A phenylalanine on a helix of the takeout protein from Hymenoptera marks this binding site, with leucines and several polar side chains around it.

The target: MKLEFGLTLTFIVLASTSELPSDFKICRRSDPNLAACFNEAGQKATIFLANGLKSLEVPPIEPLAIERMTVGETHGVVALKQDFRNIKLHGLTKGLKVTGYNIDFDKLVFKSLSFNPEISFDADYTIDGRLLLLPIRGNGKANITMYNMKSTNTYYGEKFEKNGEIYMKIKKFLVKLSPEKIHLHFSNLFNGDKLLGNQMNKFLNANSDLLFNEMRAPYEETFGNVFTKIANDVFSKVPFNKIFPE

The starting minibinder: GSSDDFDDPDDLQDAVMSQMRRYVDRSDSENGSRDRLKIRLAKQFLDQLKNSEDMDPERFREIAISLLIEFLS

The predicted pose of the binder on its target:
Amino acid sequence: MKLEFGLTLTFIVLASTSELPSDFKICRRSDPNLAACFNEAGQKATIFLANGLKSLEVPPIEPLAIERMTVGETHGVVALKQDFRNIKLHGLTKGLKVTGYNIDFDKLVFKSLSFNPEISFDADYTIDGRLLLLPIRGNGKANITMYNMKSTNTYYGEKFEKNGEIYMKIKKFLVKLSPEKIHLHFSNLFNGDKLLGNQMNKFLNANSDLLFNEMRAPYEETFGNVFTKIANDVFSKVPFNKIFPE
Amino acid sequence: GSSDDFDDPDDLQDAVMSQMRRYVDRSDSENGSRDRLKIRLAKQFLDQLKNSEDMDPERFREIAISLLIEFLS
């Protein structure tokens, strides 16, 4: 009597690690209220990921840790390098509201709106150069806090096959960030010149909306890339029809 | 325009801002709105520095002249 079934079952068990936790809300593509379902599902999924998800090897997102973000020189108004390290992004899950889901399953285009009462960015920073003619230089701690953040989200998927199953990957995640108010603080500006450092922090806060709009694109690109990675940690490990059943 | 403009922070700032505006008026208008934005923000920052309790007039002059030089480059 041969136990060859045991080896076959072991191989099949390795392939079965691709299920969503039961805490995730599943929306059927045939649901007449599909947009409302995805608003709730997207909101709950994001909040659930606050402490990460060990079964899919998704790290925590509250706070979200980003090792480094470098914003290089742009042409025109901004002629400086920004280097942020040991970044903690707080508030992605706290008070999150998701609305306006619109889904094209033929093109795999997903649109939604999100609202965060407060997003806080904390990092070690290095800045050197000029912003709108103004010299800015420093190396210390940065805090950027964004209040009542409205976000427009558009992400583009592409199906692929792995081990006989169909999956989706996110090719691009476009985010447009519309905070109502921004507060900034950079410690140790101008090699610790307290007068000039204090005046620069006041100036940045007095003009934070304008300056954010001038620097918007690289921040939105960086966050879009980070969100693409997080989404693909889930989508690459769970078959498409398990996430979006008929 | 006299040399006394550099002795008084208000006169210095007026001279700097006048030069920036003259430069924009001579330039082609392709970048005009960005240059006027830069001028507005430079003025705001210089106003803020002048109103600071601790701003040294020589330090103010260095910053104002540096902004002008950068704008013209």

Residues numbered up to 73 are the binder's; higher numbers, including that phenylalanine, Phe203, are the target's. All structures and outcomes here are computed predictions, and real binding may differ.

Can you tell me whether R34M/L37Y/F45W/D54W improves affinity? Arg34 pairs with Glu214, Leu37 touches Leu210, Phe45 lies against Leu134, Met200 and Phe203, and Asp54 meets Leu195.

Prediction: No, affinity drops sharply. No reliable complex emerges. Larger rings may crowd the interface, though no single change can be blamed.

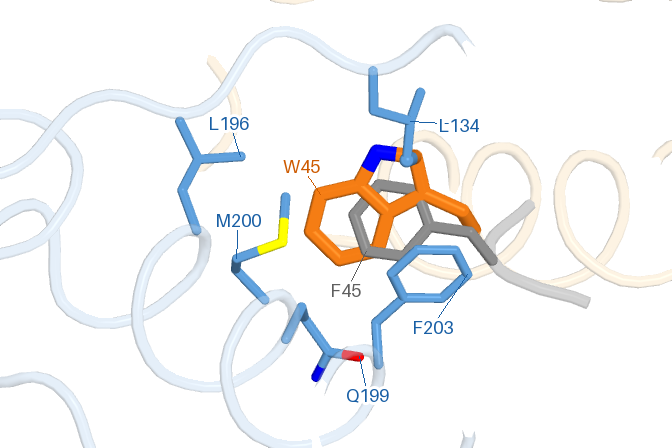
F45W near Leu134, Met200 and Phe203, with the old side chain gray, the new one orange and target residues blue. Only one of the repeated predictions is pictured each time, with dashes for its possible hydrogen bonds; the text counts only contacts that most of the models share.

How is binding affected by L41I/L49F/L67V? On the second helix, Leu41 touches Leu132, Phe203 and Leu210, and Leu49 touches Gln199. On the third, Leu67 meets Leu133 and Leu134.

Prediction: Very negatively. Phe49 adds Leu196, but Ile41 loses Leu132 and Val67 only grazes its partners. Hydrophobic character apparently needs reach as well.

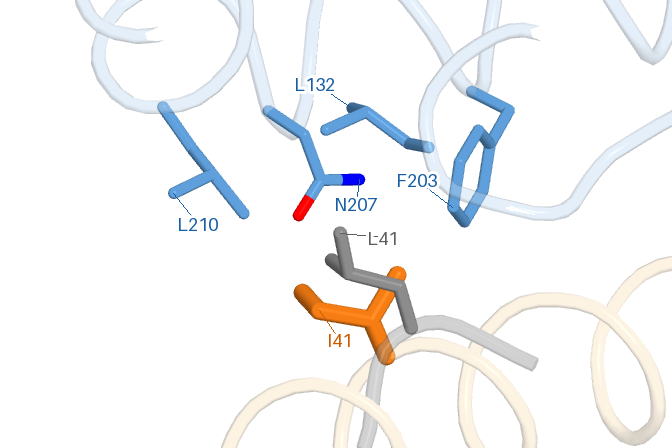
L41I among Leu132, Phe203 and Leu210.

Does L37V/K38W/E70Q help or hurt? Leu37 rests on Leu210, Lys38 on Leu133, and Glu70 forms a salt bridge with Arg130.

Prediction: It hurts. Trp38 spreads across Val77, Leu132 and Leu133, but Val37 hardly reaches Leu210, and Gln70 trades Arg130 and Leu133 for Pro135. The losses may outweigh the new ring's contribution.

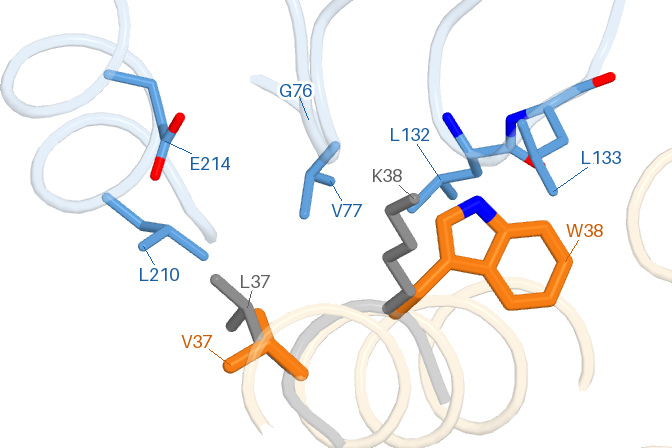
K38W and L37V near Val77, Leu133 and Leu210.

Which way does S52D/E53P/E70Q shift affinity? In the loop between those helices, Ser52 brushes Leu195 and Gln199, while Glu53 has no lasting partner. Glu70 pairs with Arg130.

Prediction: Upward; affinity likely rises. Asp52 leans on Leu195 and hydrogen-bonds to Gln199, while Gln70 hydrogen-bonds to Arg130. Pro53 stays off the target but may stiffen the loop. E70Q has now accompanied both a loss and a gain, so its own effect is unclear. All three changes enter the working design.

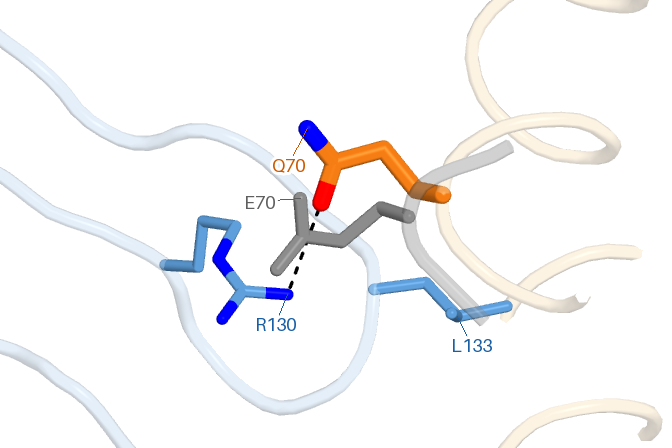
E70Q beside Arg130 and Leu133.

Is binding lost with K38Y/Q48Y/I63E? Lys38 touches Leu132 and Leu133, Gln48 hydrogen-bonds to both the backbone and side chain of Gln199, and Ile63 grazes Leu196.

Prediction: Yes, binding declines. Tyr38 meets Leu133 and Leu134. Tyr48 lies against Gln199 without those hydrogen bonds, and Glu63 puts a charge against oily Leu196; either could be costly.

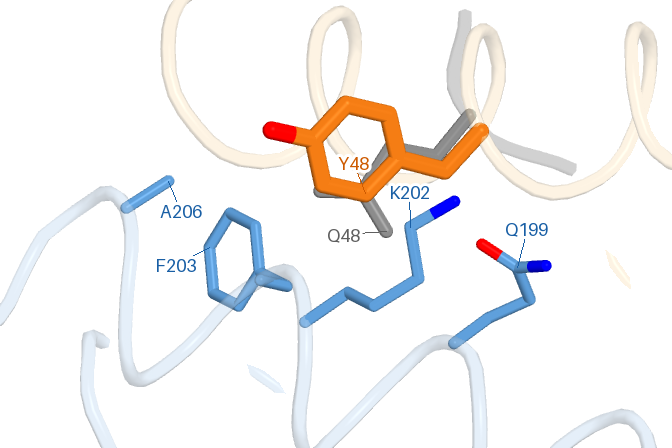
Q48Y beside Gln199, Lys202 and Phe203.

Would L37M/A42L/F71Y be worth keeping for binding? Leu37 touches Leu132 and Leu210, Ala42 skims Leu133, and Phe71 rests on it.

Prediction: No, binding declines. Yet Met37 adds Glu214, and Tyr71 hydrogen-bonds to the backbone of Leu133 and Leu134. Leu42 only brushes Leu134, which Leu67 loses. These contacts offer no clear explanation.

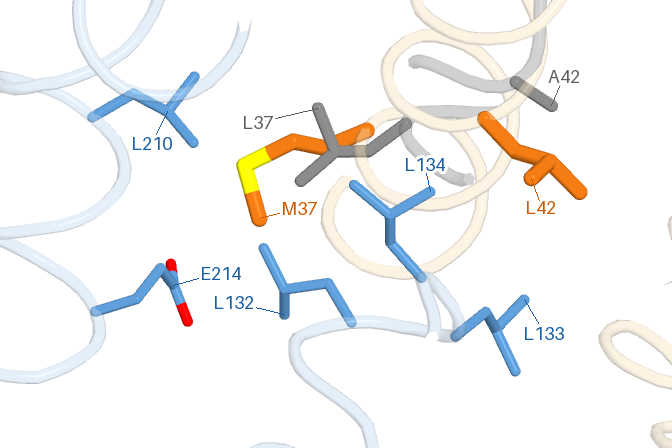
L37M and A42L near Leu133, Leu134 and Leu210.

Does M55F/R59Q/L67M improve affinity? Met55 touches Leu195, Arg59 forms a salt bridge with Asp193, and Leu67 meets Leu133 and Leu134.

Prediction: No, affinity is about steady. Phe55 grazes Leu195, Gln59 hydrogen-bonds to Asp193, and Met67 holds both leucines. Similar contacts probably suffice, and the working design stays as it is.

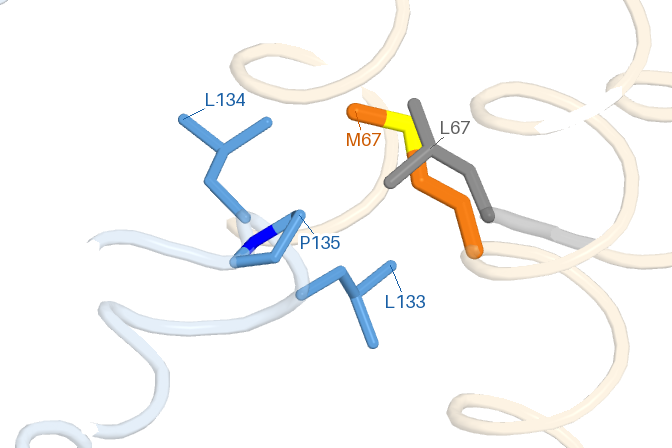
L67M beside Leu133, Leu134 and Pro135.

What happens to binding with L37F/F45G/D52T/R59Q? Leu37 touches Leu132 and Leu210, Phe45 sits amid Leu134, Gln199, Met200 and Phe203, Asp52 bonds to Gln199, and Arg59 to Asp193.

Prediction: It suffers badly. The binder cannot be placed with confidence. R59Q was tolerated in other company, so suspicion falls chiefly on glycine, which removes a central ring and can destabilize a helix.

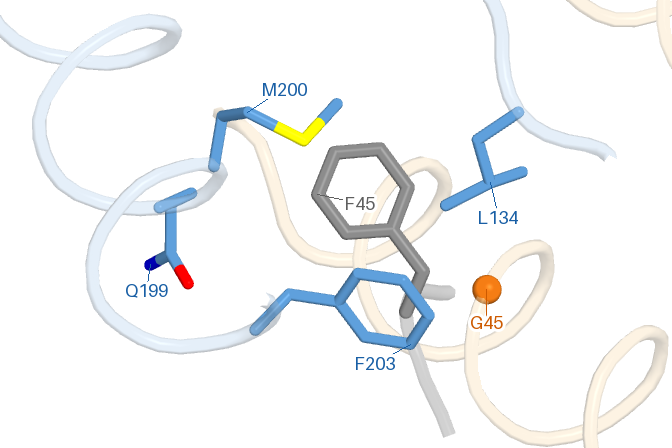
F45G facing Leu134, Met200 and Phe203.

Does A42G/M55Q/I63N help or hurt? Ala42 skims Leu133, Met55 rests on Leu195, and Ile63 grazes Leu196.

Prediction: It hurts greatly. Gly42 loses touch, while Gln55 and Asn63 merely brush their leucines. So little contact changes that the cause may lie in the binder's fold, since glycine and asparagine suit helices poorly.

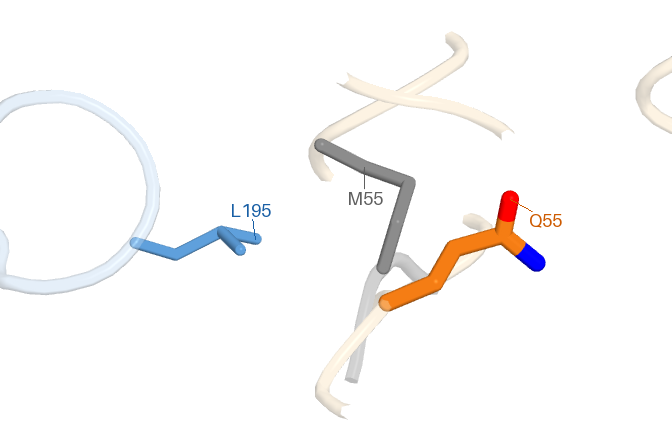
M55Q beside Leu195.

In which direction does Q48A/L49R/L67P move affinity? Gln48 hydrogen-bonds to Gln199, Leu49 lies against it, and Leu67 meets Leu133 and Leu134.

Prediction: Steeply downward, with no dependable binding arrangement. Alanine cannot make those side-chain bonds, arginine brings charge near leucines, and proline may break the third helix.

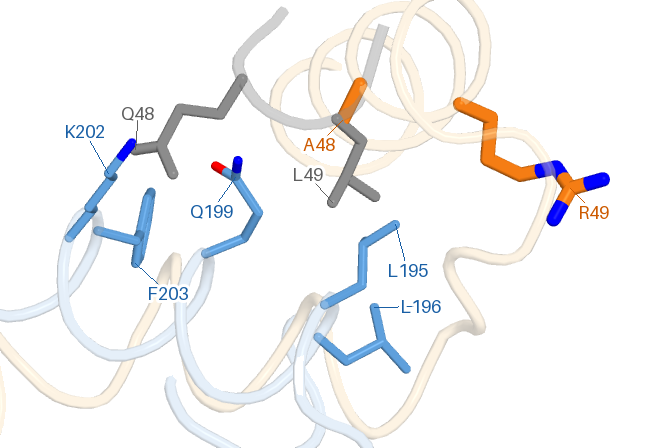
L49R and Q48A near Leu196, Gln199 and Phe203, overlaid on the working design's pose.

Is binding lost with R34I/Q48M/I63Q/Q70D? Arg34 touches Val77, Gln48 and Gln70 hydrogen-bond to Gln199 and Arg130 respectively, and Ile63 grazes Leu196.

Prediction: Yes, binding declines. Ile34 leaves Val77, Gln63 meets Leu196, and Asp70 gains a salt bridge with Arg130. Met48 keeps Lys202 and Phe203 but, like tyrosine earlier, loses the bonds to Gln199, suggesting that they matter.

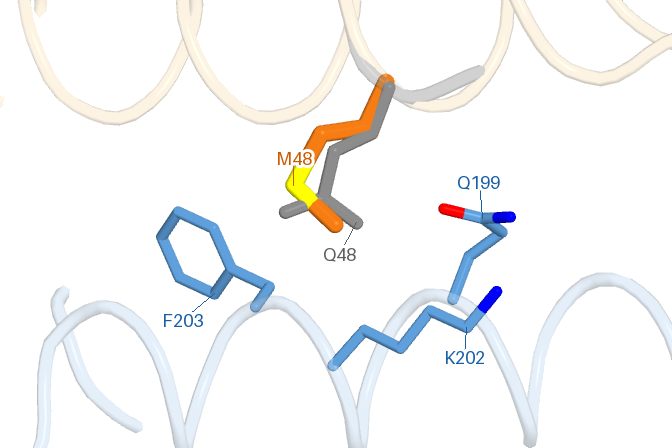
Q48M beside Gln199, Lys202 and Phe203.

Would binding benefit from adopting L37P/Q44K/D54N? Leu37 touches Leu132 and Leu210, Gln44 lies on Phe203 and hydrogen-bonds to Asn207, and Asp54 brushes Leu195.

Prediction: No, binding declines severely. Lys44 and Asn54 preserve their predecessors' contacts. Pro37 loses both leucines and may distort the second helix, making it the likeliest cause.

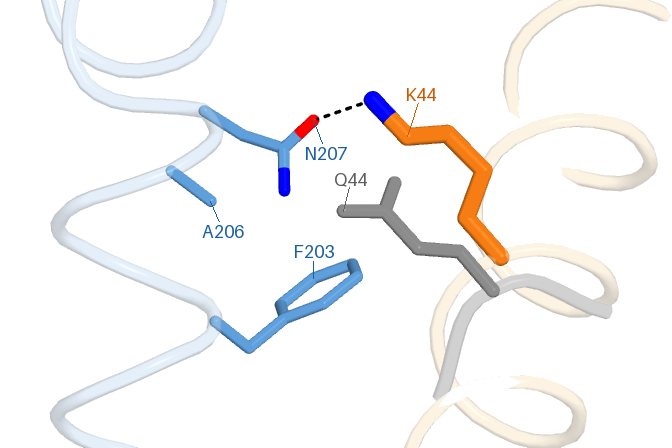
Q44K beside Phe203 and Asn207.

Can you say whether L37R/Q44K/F45H/D52Y improves affinity? Leu37 and Phe45 cover hydrophobic patches around Leu210 and Met200, while Gln44 and Asp52 bond to Asn207 and Gln199.

Prediction: No, affinity falls drastically. The modelled placement is too uncertain to read. Arginine and histidine plausibly bring too much polarity to those patches.

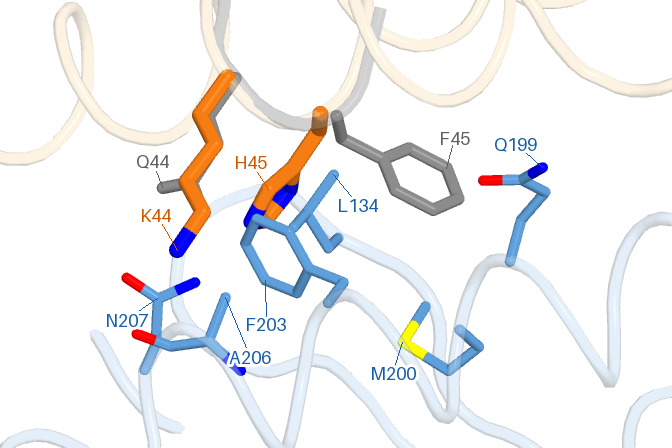
F45H and Q44K near Met200, Phe203 and Asn207, overlaid on the working design's pose.

How does binding respond to R34G/F45I/L67R/F71M? Arg34 touches Val77, Phe45 nestles among Leu134, Met200 and Phe203, and Leu67 and Phe71 share Leu133.

Prediction: Very poorly, and no trustworthy complex forms. Arginine is an awkward neighbor for leucines, and isoleucine may not fill the space left by Phe45.

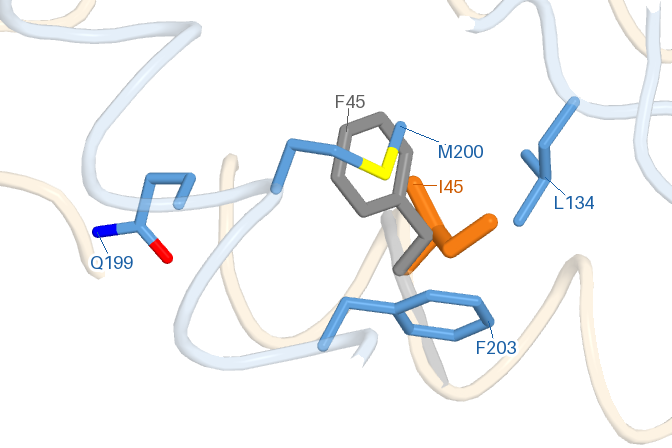
F45I near Leu134, Met200 and Phe203, overlaid on the working design's pose.

Does K38Y/L49R/D52L/F71I help or hurt? Lys38 and Phe71 touch Leu133, while Leu49 and Asp52 meet Gln199.

Prediction: It hurts a great deal, leaving the binder's position unresolved. Leucine cannot replace Asp52's hydrogen bond, and both K38Y and L49R have appeared in weaker designs, so several causes are possible.

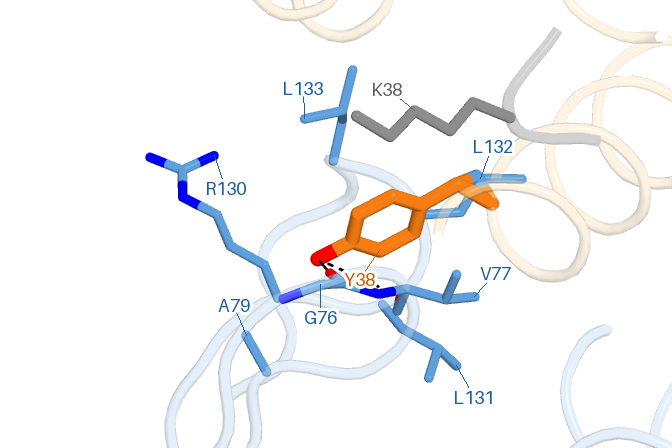
K38Y near Val77, Leu132 and Leu133.

Where does R34V/D52E/M55R/R59E send affinity? Arg34 touches Val77, Asp52 and Met55 meet Leu195, and Arg59 pairs with Asp193.

Prediction: Far downward. Glu52 keeps Leu195 and the bond to Gln199, but Val34 and Arg55 make only glancing contact. Glu59 puts a negative charge beside Asp193, probably turning attraction into repulsion.

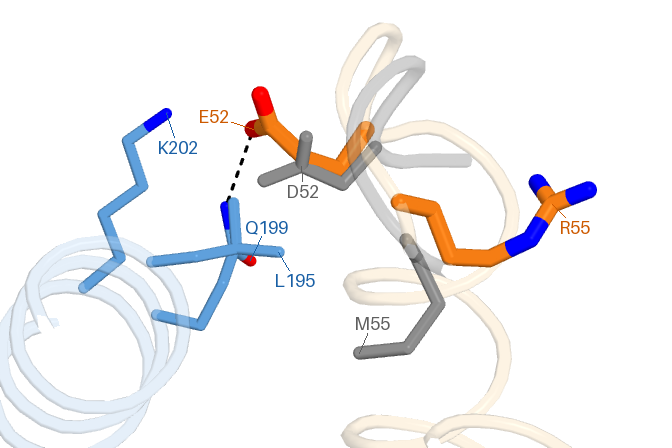
D52E and M55R near Leu195 and Gln199.

Is binding lost with Q19R/M55F/R59K/L67I? Gln19, on the first helix, has no lasting partner. Met55 touches Leu195, Arg59 pairs with Asp193, and Leu67 meets Leu133 and Leu134.

Prediction: No, it's gained. Lys59 keeps the salt bridge and nestles against Asp193, Ile67 holds both leucines, Phe55 grazes Leu195, and Arg19 stays clear. Leu41 loses Leu210, but Leu49 now reaches Leu195 and Leu196, so a closer fit at that end may explain the gain. All four changes join the working design, with no one of them singled out.

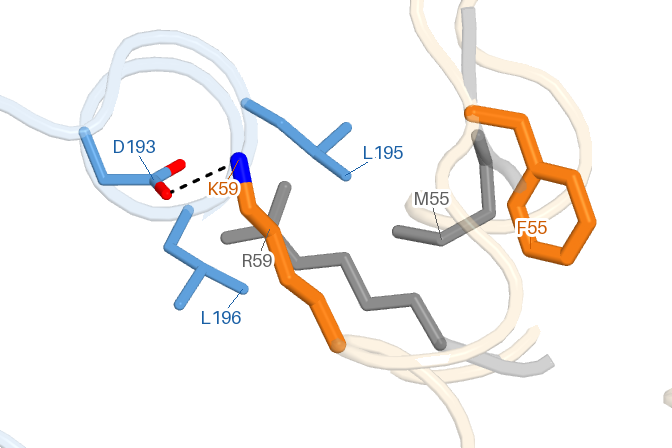
R59K and M55F near Asp193, Leu195 and Leu196.

That design is the best overall. It carries Q19R/S52D/E53P/M55F/R59K/L67I/E70Q and is predicted to bind better than the start, with a confidently modelled interface.

Its sequence: GSSDDFDDPDDLQDAVMSRMRRYVDRSDSENGSRDRLKIRLAKQFLDQLKNDPDFDPEKFREIAISILIQFLS

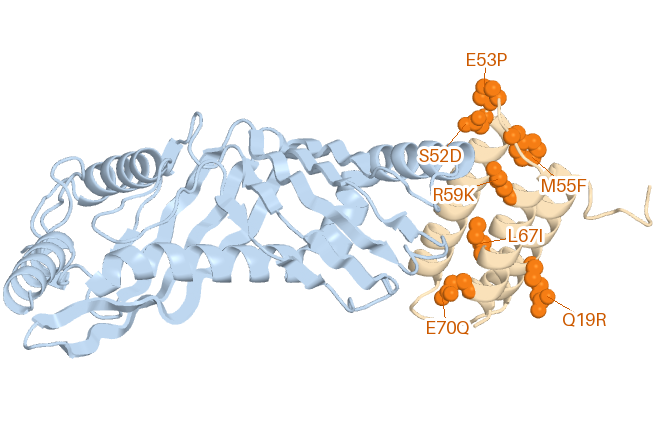
The final complex, with the target pale blue, the binder pale orange and the side chains that differ from the start as orange spheres.

So what does this target want? The predictions favor a hydrophobic center: Phe45 against Leu134, Met200 and Phe203, flanked by leucines at 37, 41 and 49. Every design replacing Leu37 or Phe45 fares worse, though always with other changes present. The target's Leu133 and Leu134 suit isoleucine, leucine or methionine at binder position 67, with Phe71 alongside.

Around that center, the predictions favor matched polar partners: Gln48 and Asp52 for Gln199, Gln44 for Asn207, a hydrogen-bond acceptor at 70 for Arg130, and lysine or another hydrogen-bond donor at 59 for Asp193. They argue against a negative charge beside Asp193, charges on the hydrophobic patches, shortened side chains in the center, and glycine or proline within the contacting helices.